Client: My target is a DUF1320 domain-containing protein from Pseudomonadota: MGFASRGDLLARSNARRLAQLAVPADMDMVPDDALRIAIAGGGLSAFTDDEQAAITLALDAIDRALADADALLLSYGVAATARTTLLARLSSTVALYYLQGAERMTDDVRRAYESALETLKANARGEVDLTPPEETDPPPSDDLAVIESGPSRFGHARKCGDWQ

The starting design is a minibinder of 93 residues: SEEAARRARGFNLAESIAVMLVRARRAMRARGELTEEAEEAFSELFEVLYHLMESAKENAPPREEVRVLERLVEAMRADPYEGFRLTVEEFLQ

Structure prediction before any mutation:
């Protein structure tokens, strides 16, 4: 397993943007709901064969970007077995950068990638520890959601799926 | 175990609602009834259902919440438009 999951990548973006980045030029045929369902592990039987094929291509692109991000983190000396929420955030950031590519690059993704790269360099120099003792609760994705704090339609506890 | 069964039940119910919402949105689009407001509501619901499916993998939903999901599935089977409105009321209100 890599440093980040498909779900981690979705948390660093949103399903519409991720579908736009991950699917070939016929993106109009891939609804973001299909990508969310597929990443959650749900079935796609409600979608057409063409939509399922496009989701398969999107998942392949996502998996390739995650694998490339894994290789980058490893090249900076991150232990292959290390699993932290910080590593998942860094790997997701790098994977989004790879999905954008040179032709679709935006300033926000480039700056996030450059920041992640500086963090990886600092870790390699011993200035930052990316593998502290893991504290798995609560999920750190809420902190990044605050950073991206445009209006949230899911600000209500029940509406955000607050199981106990 | 009973808790494992309830996790699977919660996942399957959330998945069923998501699938029926896909069908409802497609029907509304075909009839020219899919407003920008409805599109936004569908997008928000799919995000909620994604989080419910993910949560159900690790945490058994309370029996009361399972009953809510079961009622929503039944409502959507009977009338997809009313079921969509009830799902909006339950998760987005």
């Amino acid at each position: 397993m890599g440093f980040a999951s498909r779900g981690d990548l979705l948390a660093r973006s949103n399903a519409r943007r991720l579908a736009q980045l991950a699917v070939p030029a016929d993106m109009d045929m891939v609804p973001d709901d299909a990508l969310r369902i597929a990443i959650a592990g749900g079935g796609l039987s409600a979608f057409t064969d063409d939509e399922q094929a496009a989701i398969t291509l999107a998942l392949d692109a996502i998996d390739r970007a995650l694998a490339d991000a894994d290789a980058l983190l490893l090249s900076y000396g991150v232990a292959a077995t290390a699993r932290t929420t910080l590593l998942a955030r860094l790997s997701s950031t790098v994977a989004l950068y790879y999905l954008q590519g040179a032709e679709r690059m935006t300033d926000d993704v480039r700056r996030a990638y450059e920041s992640a790269l500086e963090t990886l360099k600092a870790n390699a120099r011993g200035e930052v520890d990316l593998t502290p003792p893991e504290e798995t609760d609560p999920p750190p994705s809420d902190d990044l959601a605050v950073i991206e704090s445009g209006p949230s339609r899911f600000g209500h506890a029940r509406k955000c799926g607050d199981w106990q | 175990s009973e808790e494992a069964a309830r996790r699977a039940r919660g996942f399957n119910l959330a998945e069923s609602i998501a699938v029926m919402l896909v069908r409802a949105r497609r029907a509304m689009r075909a009839r020219g009834e899919l407003t920008e407001e409805a599109e936004e509501a569908f997008s928000e619901l799919f995000e909620v259902l994604y989080h419910l499916m993910e949560s159900a993998k690790e945490n058994a939903p309370p029996r009361e919440e399972v009953r809510v999901l079961e009622r929503l599935v039944e409502a959507m089977r009977a009338d997809p438009y009313e079921g969509f409105r009830l799902t909006v009321e339950e998760f987005l209100q």

What is the site like?

Consultant: It includes a helical stretch of the target bearing Asp32, Asp33, Arg36, Ile37 and Ala40, the following loop from Gly41 to Phe47, and the tail around Phe154 and Trp163. The structures and binding changes here are all computed, not measured.

Client: The first round mutates the binder's valine 22 to isoleucine in helix 1 and proline 61 to isoleucine in a loop. What happens?

Consultant: The start has no reliable placement on the target, so neither old residue has contacts to report. The pair is predicted to be neutral. Ile22 rests against target Phe47, while Ile61 finds no lasting partner. The start remains the parent, the design on which the next round builds.

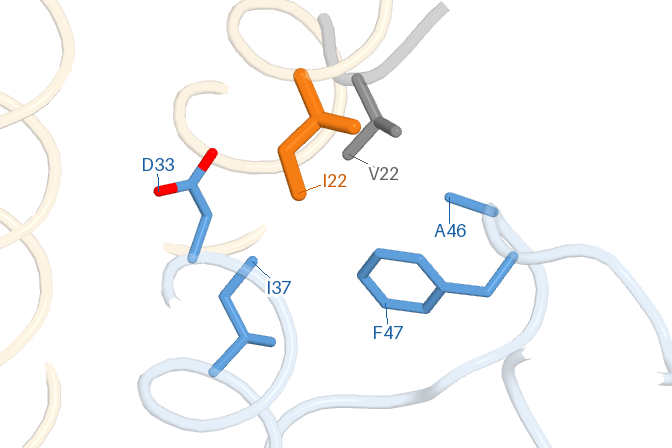
Valine 22 to isoleucine near target Asp33, Ile37, Ala46 and Phe47, with the old side chain gray, the new one orange and target residues blue. Here and below, any dashes link polar atoms that lie close in one sampled model; the description keeps to bonds found in a majority of the models.

Client: And proline 61 to alanine alone?

Consultant: That loop mutation ranks lower and is dropped. Neither version docks convincingly, so contacts cannot explain it.

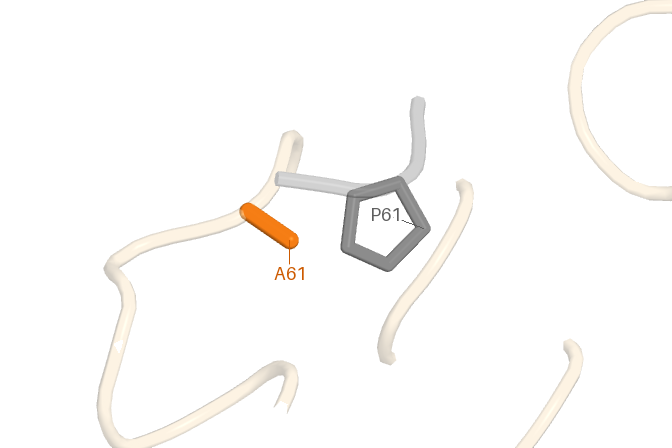
Proline 61 to alanine, with no target residue close enough to draw.

Client: What about serine 43 to aspartate with glutamate 47 to aspartate, in helix 2?

Consultant: Their original contacts are likewise unknown. The variant comes out ahead in the prediction and becomes the parent. Asp43 forms salt bridges with target Arg16 and Arg36, despite the like charge of target Asp32 nearby, and Asp47 grazes Arg36. Charge pairing may help, though neither mutation is tested alone.

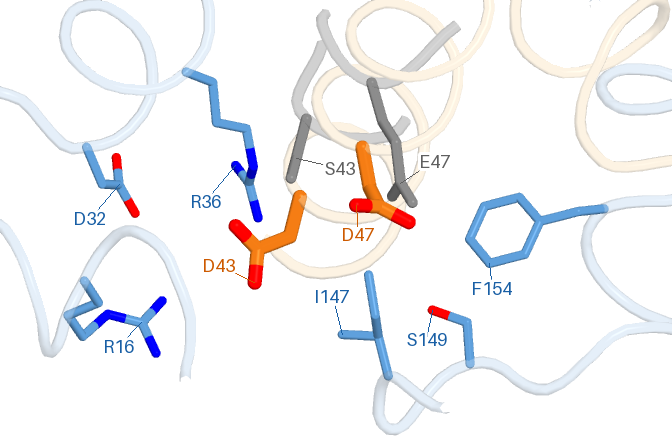
Serine 43 to aspartate and glutamate 47 to aspartate, with target Arg16, Asp32 and Arg36.

Client: How does valine 19 to leucine fare?

Consultant: Val19, in helix 1, sits against target Ala46. The mutation is predicted to boost binding greatly and is kept. Leu19 holds the same partner while the binder shifts, bringing its Arg23 onto Ala46 and its Asn59 off target Trp163. The longer nonpolar side chain probably seats helix 1 better on the loop.

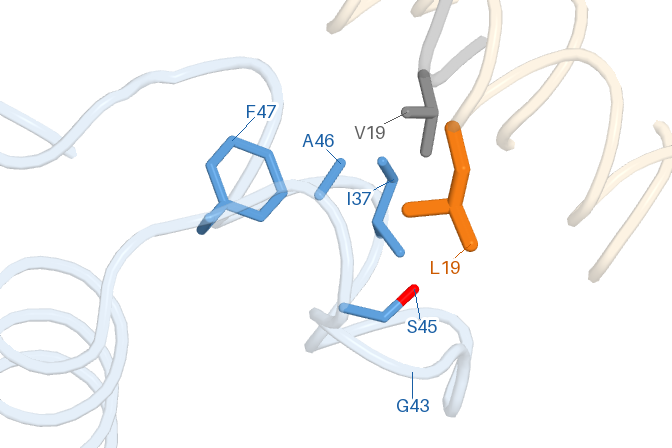
Valine 19 to leucine, with target Ile37, Ser45, Ala46 and Phe47.

Client: Phenylalanine 46 to asparagine?

Consultant: The binder's Phe46, in helix 2, lies against target Asp33 and Arg36. The mutation is strongly disfavored by the calculation and is discarded. The binder loses its reliable placement, suggesting that a small polar amide cannot replace the ring's broad packing surface.

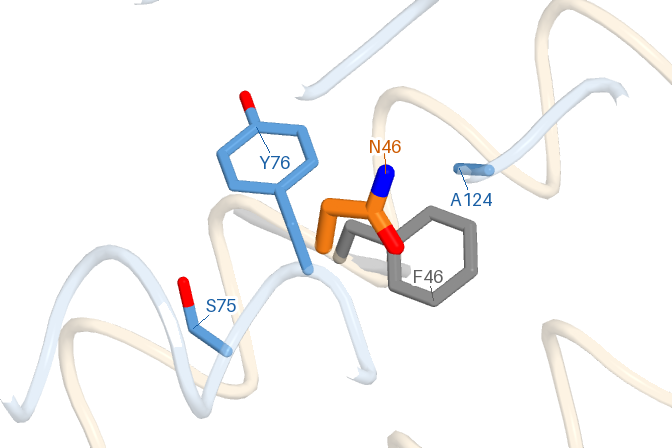
Phenylalanine 46 to asparagine, with the old binder overlaid on the new pose near target Ser75, Tyr76 and Ala124.

Client: What of tyrosine 81 to phenylalanine, in helix 4?

Consultant: Tyr81 has no stable target contact in this parent. The ranking hardly moves, so tyrosine stays. Phe81 also lacks a partner, although the pose shifts and binder Arg23 gains a hydrogen bond to target Ser45. The hydroxyl seems to matter little here.

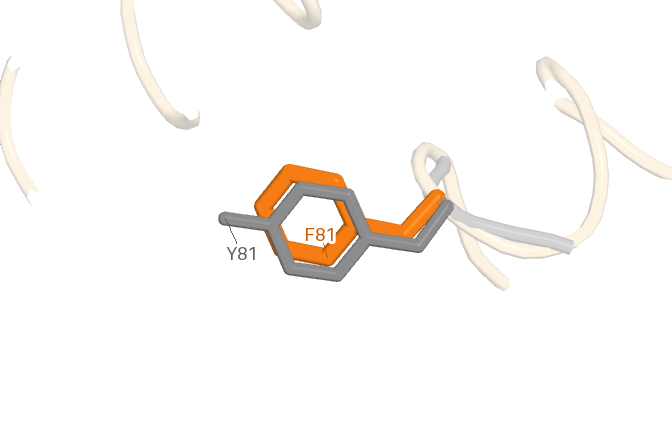
Tyrosine 81 to phenylalanine, with no target residue in drawing range.

Client: Suppose we combine aspartate 43 to glycine and phenylalanine 91 to tryptophan.

Consultant: Asp43 pairs with target Arg36, close to Asp32, and Phe91 in helix 4 leans on target Phe154. This variant ranks lower, so the parent stands. In a shifted pose, Gly43 only brushes Arg36, and Trp91 skims target Ala157, Arg158 and Trp163. Lost charge pairing, a more flexible helix or poorer ring packing could each contribute.

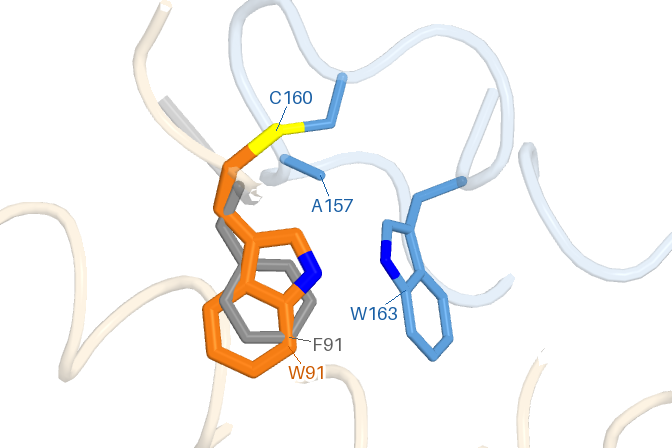
Phenylalanine 91 to tryptophan, with target Ala157, Cys160 and Trp163.

Client: And glutamate 44 to asparagine with lysine 57 to methionine, both in helix 2?

Consultant: Glu44 has no regular partner, whereas Lys57 hydrogen-bonds to the backbone of target Ala40. The pair is predicted to diminish binding and is left out. Neither new residue engages the target. As the binder moves, its Arg26 loses a hydrogen bond to the backbone of target Ala46, and Asp43 loses its salt bridge. Methionine's inability to donate lysine's hydrogen bond may be partly responsible.

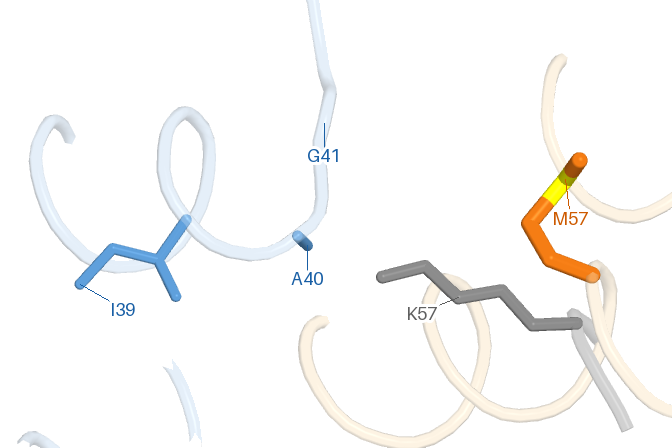
Lysine 57 to methionine, with target Ile39, Ala40 and Gly41.

Client: What does glutamine 93 to aspartate do?

Consultant: Gln93, at the binder's tip, rests on target Arg158. The mutation is predicted to be neutral and is not adopted. Asp93 makes no lasting contact, and binder Phe91 slips off target Phe154. An opposite charge apparently does not guarantee a salt bridge between loops.

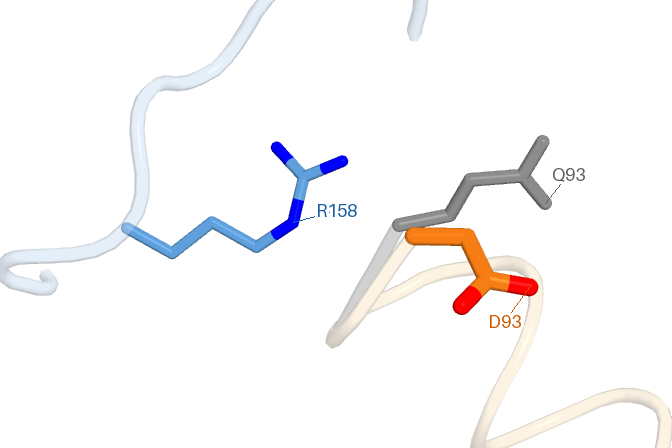
Glutamine 93 to aspartate, with target Arg158.

Client: How about methionine 28 to glutamate in helix 1, plus valine 88 to alanine in helix 4?

Consultant: Neither consistently touches the target in the parent. The variant comes out behind in the prediction and is set aside. The new residues make no stable contacts either, but the pose changes, separating Asp43 from target Arg36 and Phe91 from target Phe154. The effect may be indirect, through the binder's own packing.

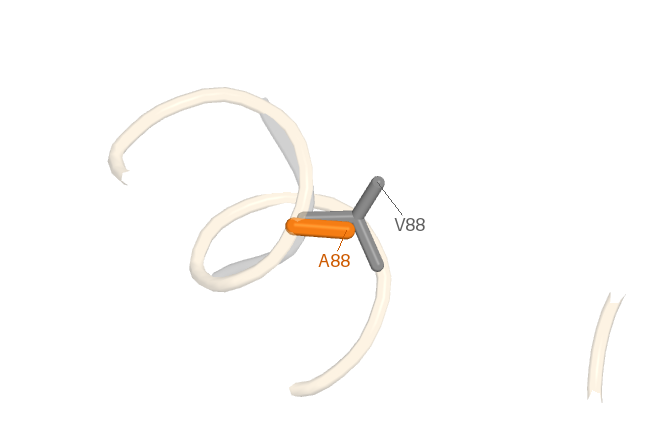
Valine 88 to alanine, with no target residue near enough to show.

Client: Histidine 51 to phenylalanine?

Consultant: His51, in helix 2, lacks a steady partner. The calculation shows no real preference, so the parent stays. Phe51 is similarly unengaged, which may explain this, though a shift again links binder Arg23 to target Ser45.

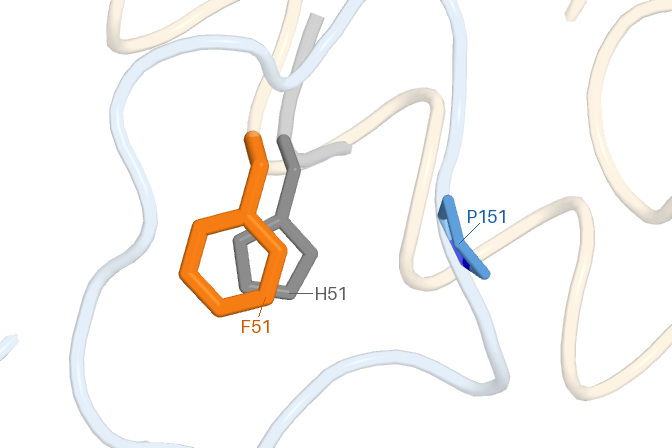
Histidine 51 to phenylalanine, with target Pro151.

Client: What follows from glutamate 44 to lysine with glutamate 89 to phenylalanine?

Consultant: These acids, in helices 2 and 4, have no persistent target contacts. The pair is predicted to be highly deleterious and is dropped. No reliable pose remains. Direct contacts don't explain this, though the binder's more positive net charge might matter.

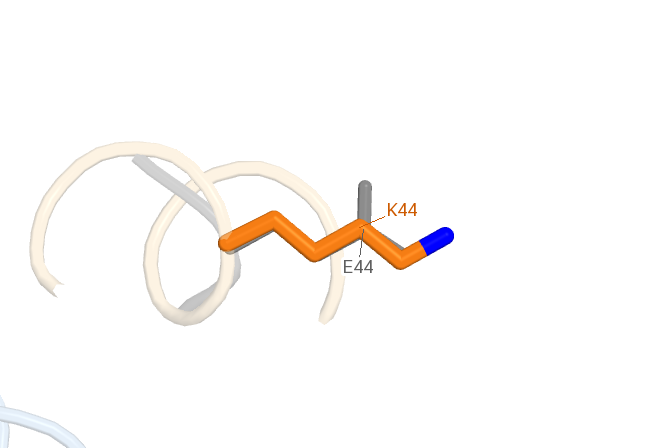
Glutamate 44 to lysine, with no target residue within drawing distance.

Client: And alanine 18 to glycine with leucine 92 to isoleucine?

Consultant: Ala18, in helix 1, nestles against target Ile37, and Leu92, in the end loop, grazes target Phe154 and Arg158. The variant ranks far lower and is not kept. Gly18 scarcely reaches Ile37, Ile92 has no firm contact, and binder Phe91 shifts off Phe154. Glycine plausibly costs both packing and helix stability, but its share is not isolated.

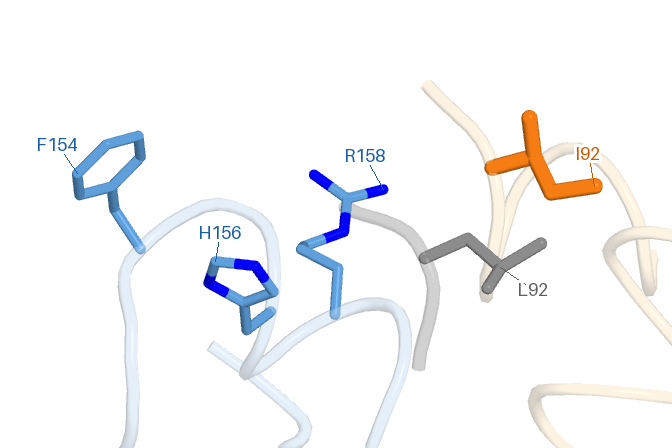
Leucine 92 to isoleucine, with target Phe154, His156 and Arg158.

Client: What about methionine 28 to alanine with glutamate 54 to valine?

Consultant: Met28 has no stable partner, while Glu54 in helix 2 lies against target Ala40. The pair is favored by the calculation and gives a new parent. Val54 keeps that contact, and Ala28 has no steady one here. The pose shifts: binder Arg23 bonds to target Ser45, while Arg26 loses its backbone hydrogen bond and Asp43 its salt bridge. Valine may suit nonpolar Ala40 better, though either mutation could be responsible.

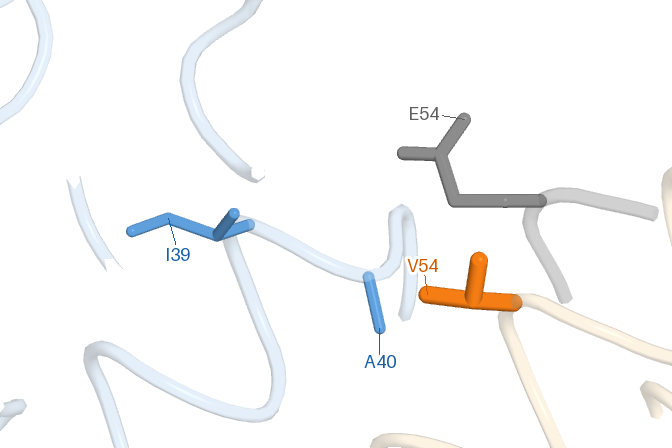
Glutamate 54 to valine, with target Ile39 and Ala40.

Client: Arginine 25 to lysine?

Consultant: Arg25, in helix 1, lightly touches target Asp33. The mutation is predicted to be beneficial and is carried forward. Lys25 has no lasting contact, but binder Asp43 regains its salt bridge with target Arg36, so the benefit may be indirect.

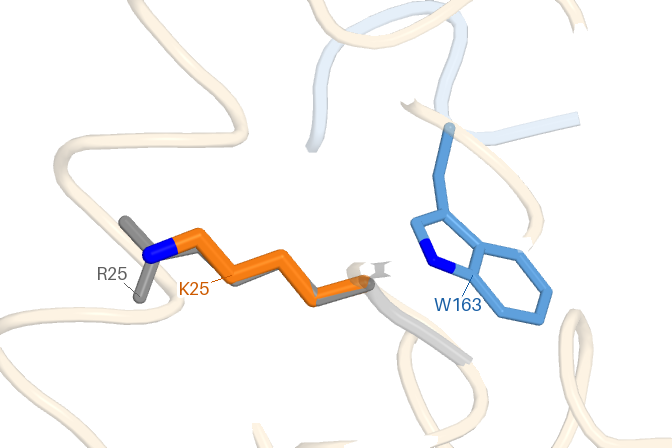
Arginine 25 to lysine, with target Trp163.

Client: And leucine 19 to arginine with aspartate 79 to methionine?

Consultant: Leu19 rests on target Ala46, and Asp79, in a loop, has no regular partner. This variant comes out far behind in the prediction. Arg19 still meets Ala46 and Met79 stays unengaged, but binder Arg23 shifts off Ala46, while Lys25 gains salt bridges to target Asp32 and Asp33. A charge at position 19 may fit poorly, although the two mutations cannot be separated.

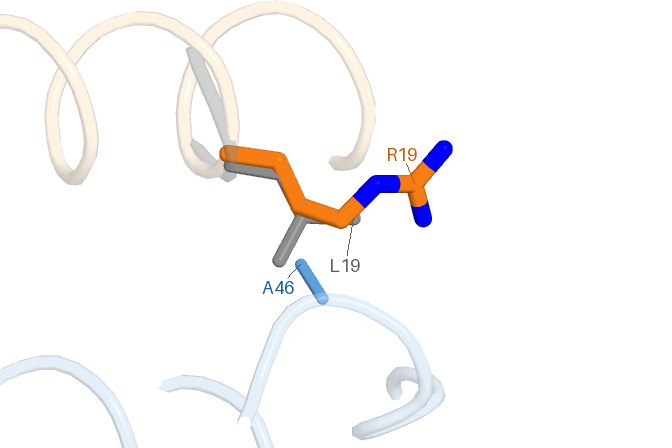
Leucine 19 to arginine, with target Ala46.

Client: Which design is best overall?

Consultant: The parent carrying Leu19, Lys25, Ala28, Asp43, Asp47 and Val54 ranks far higher than the start, with a confidently predicted interface: SEEAARRARGFNLAESIALMLVRAKRAARARGELTEEAEEAFDELFDVLYHLMVSAKENAPPREEVRVLERLVEAMRADPYEGFRLTVEEFLQ

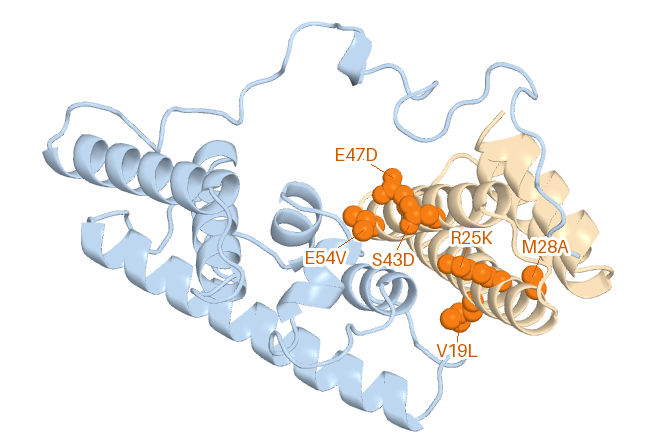
The final complex, with the target pale blue, the binder pale orange and side chains that differ from the start as orange spheres.

Client: So what does this target want from a binder?

Consultant: The predictions favor nonpolar packing from helix 1, with Ala18 on target Ile37, Leu19 on target Ala46 and Val22 on target Phe47. Alongside, binder Arg23 bonds to target Ser45, and Arg26 pairs with target Glu51.

In helix 2, they favor an aromatic Phe46 against target Asp33 and an acidic Asp43 facing target Arg36. Binder Tyr50, Met53 and Val54 surround target Ala40, and Lys57 donates a hydrogen bond to its backbone.

In the final model, binder Ala28, Phe42, Tyr81 and Phe84 also gather around target Trp163, although contacts with that tail vary between poses and are less certain.

The clearest thing to avoid is asparagine at binder position 46. On the evidence of paired mutations only, the predictions also argue against glycine at 18 or 43, arginine at 19, methionine at 57, and lysine at 44 combined with phenylalanine at 89.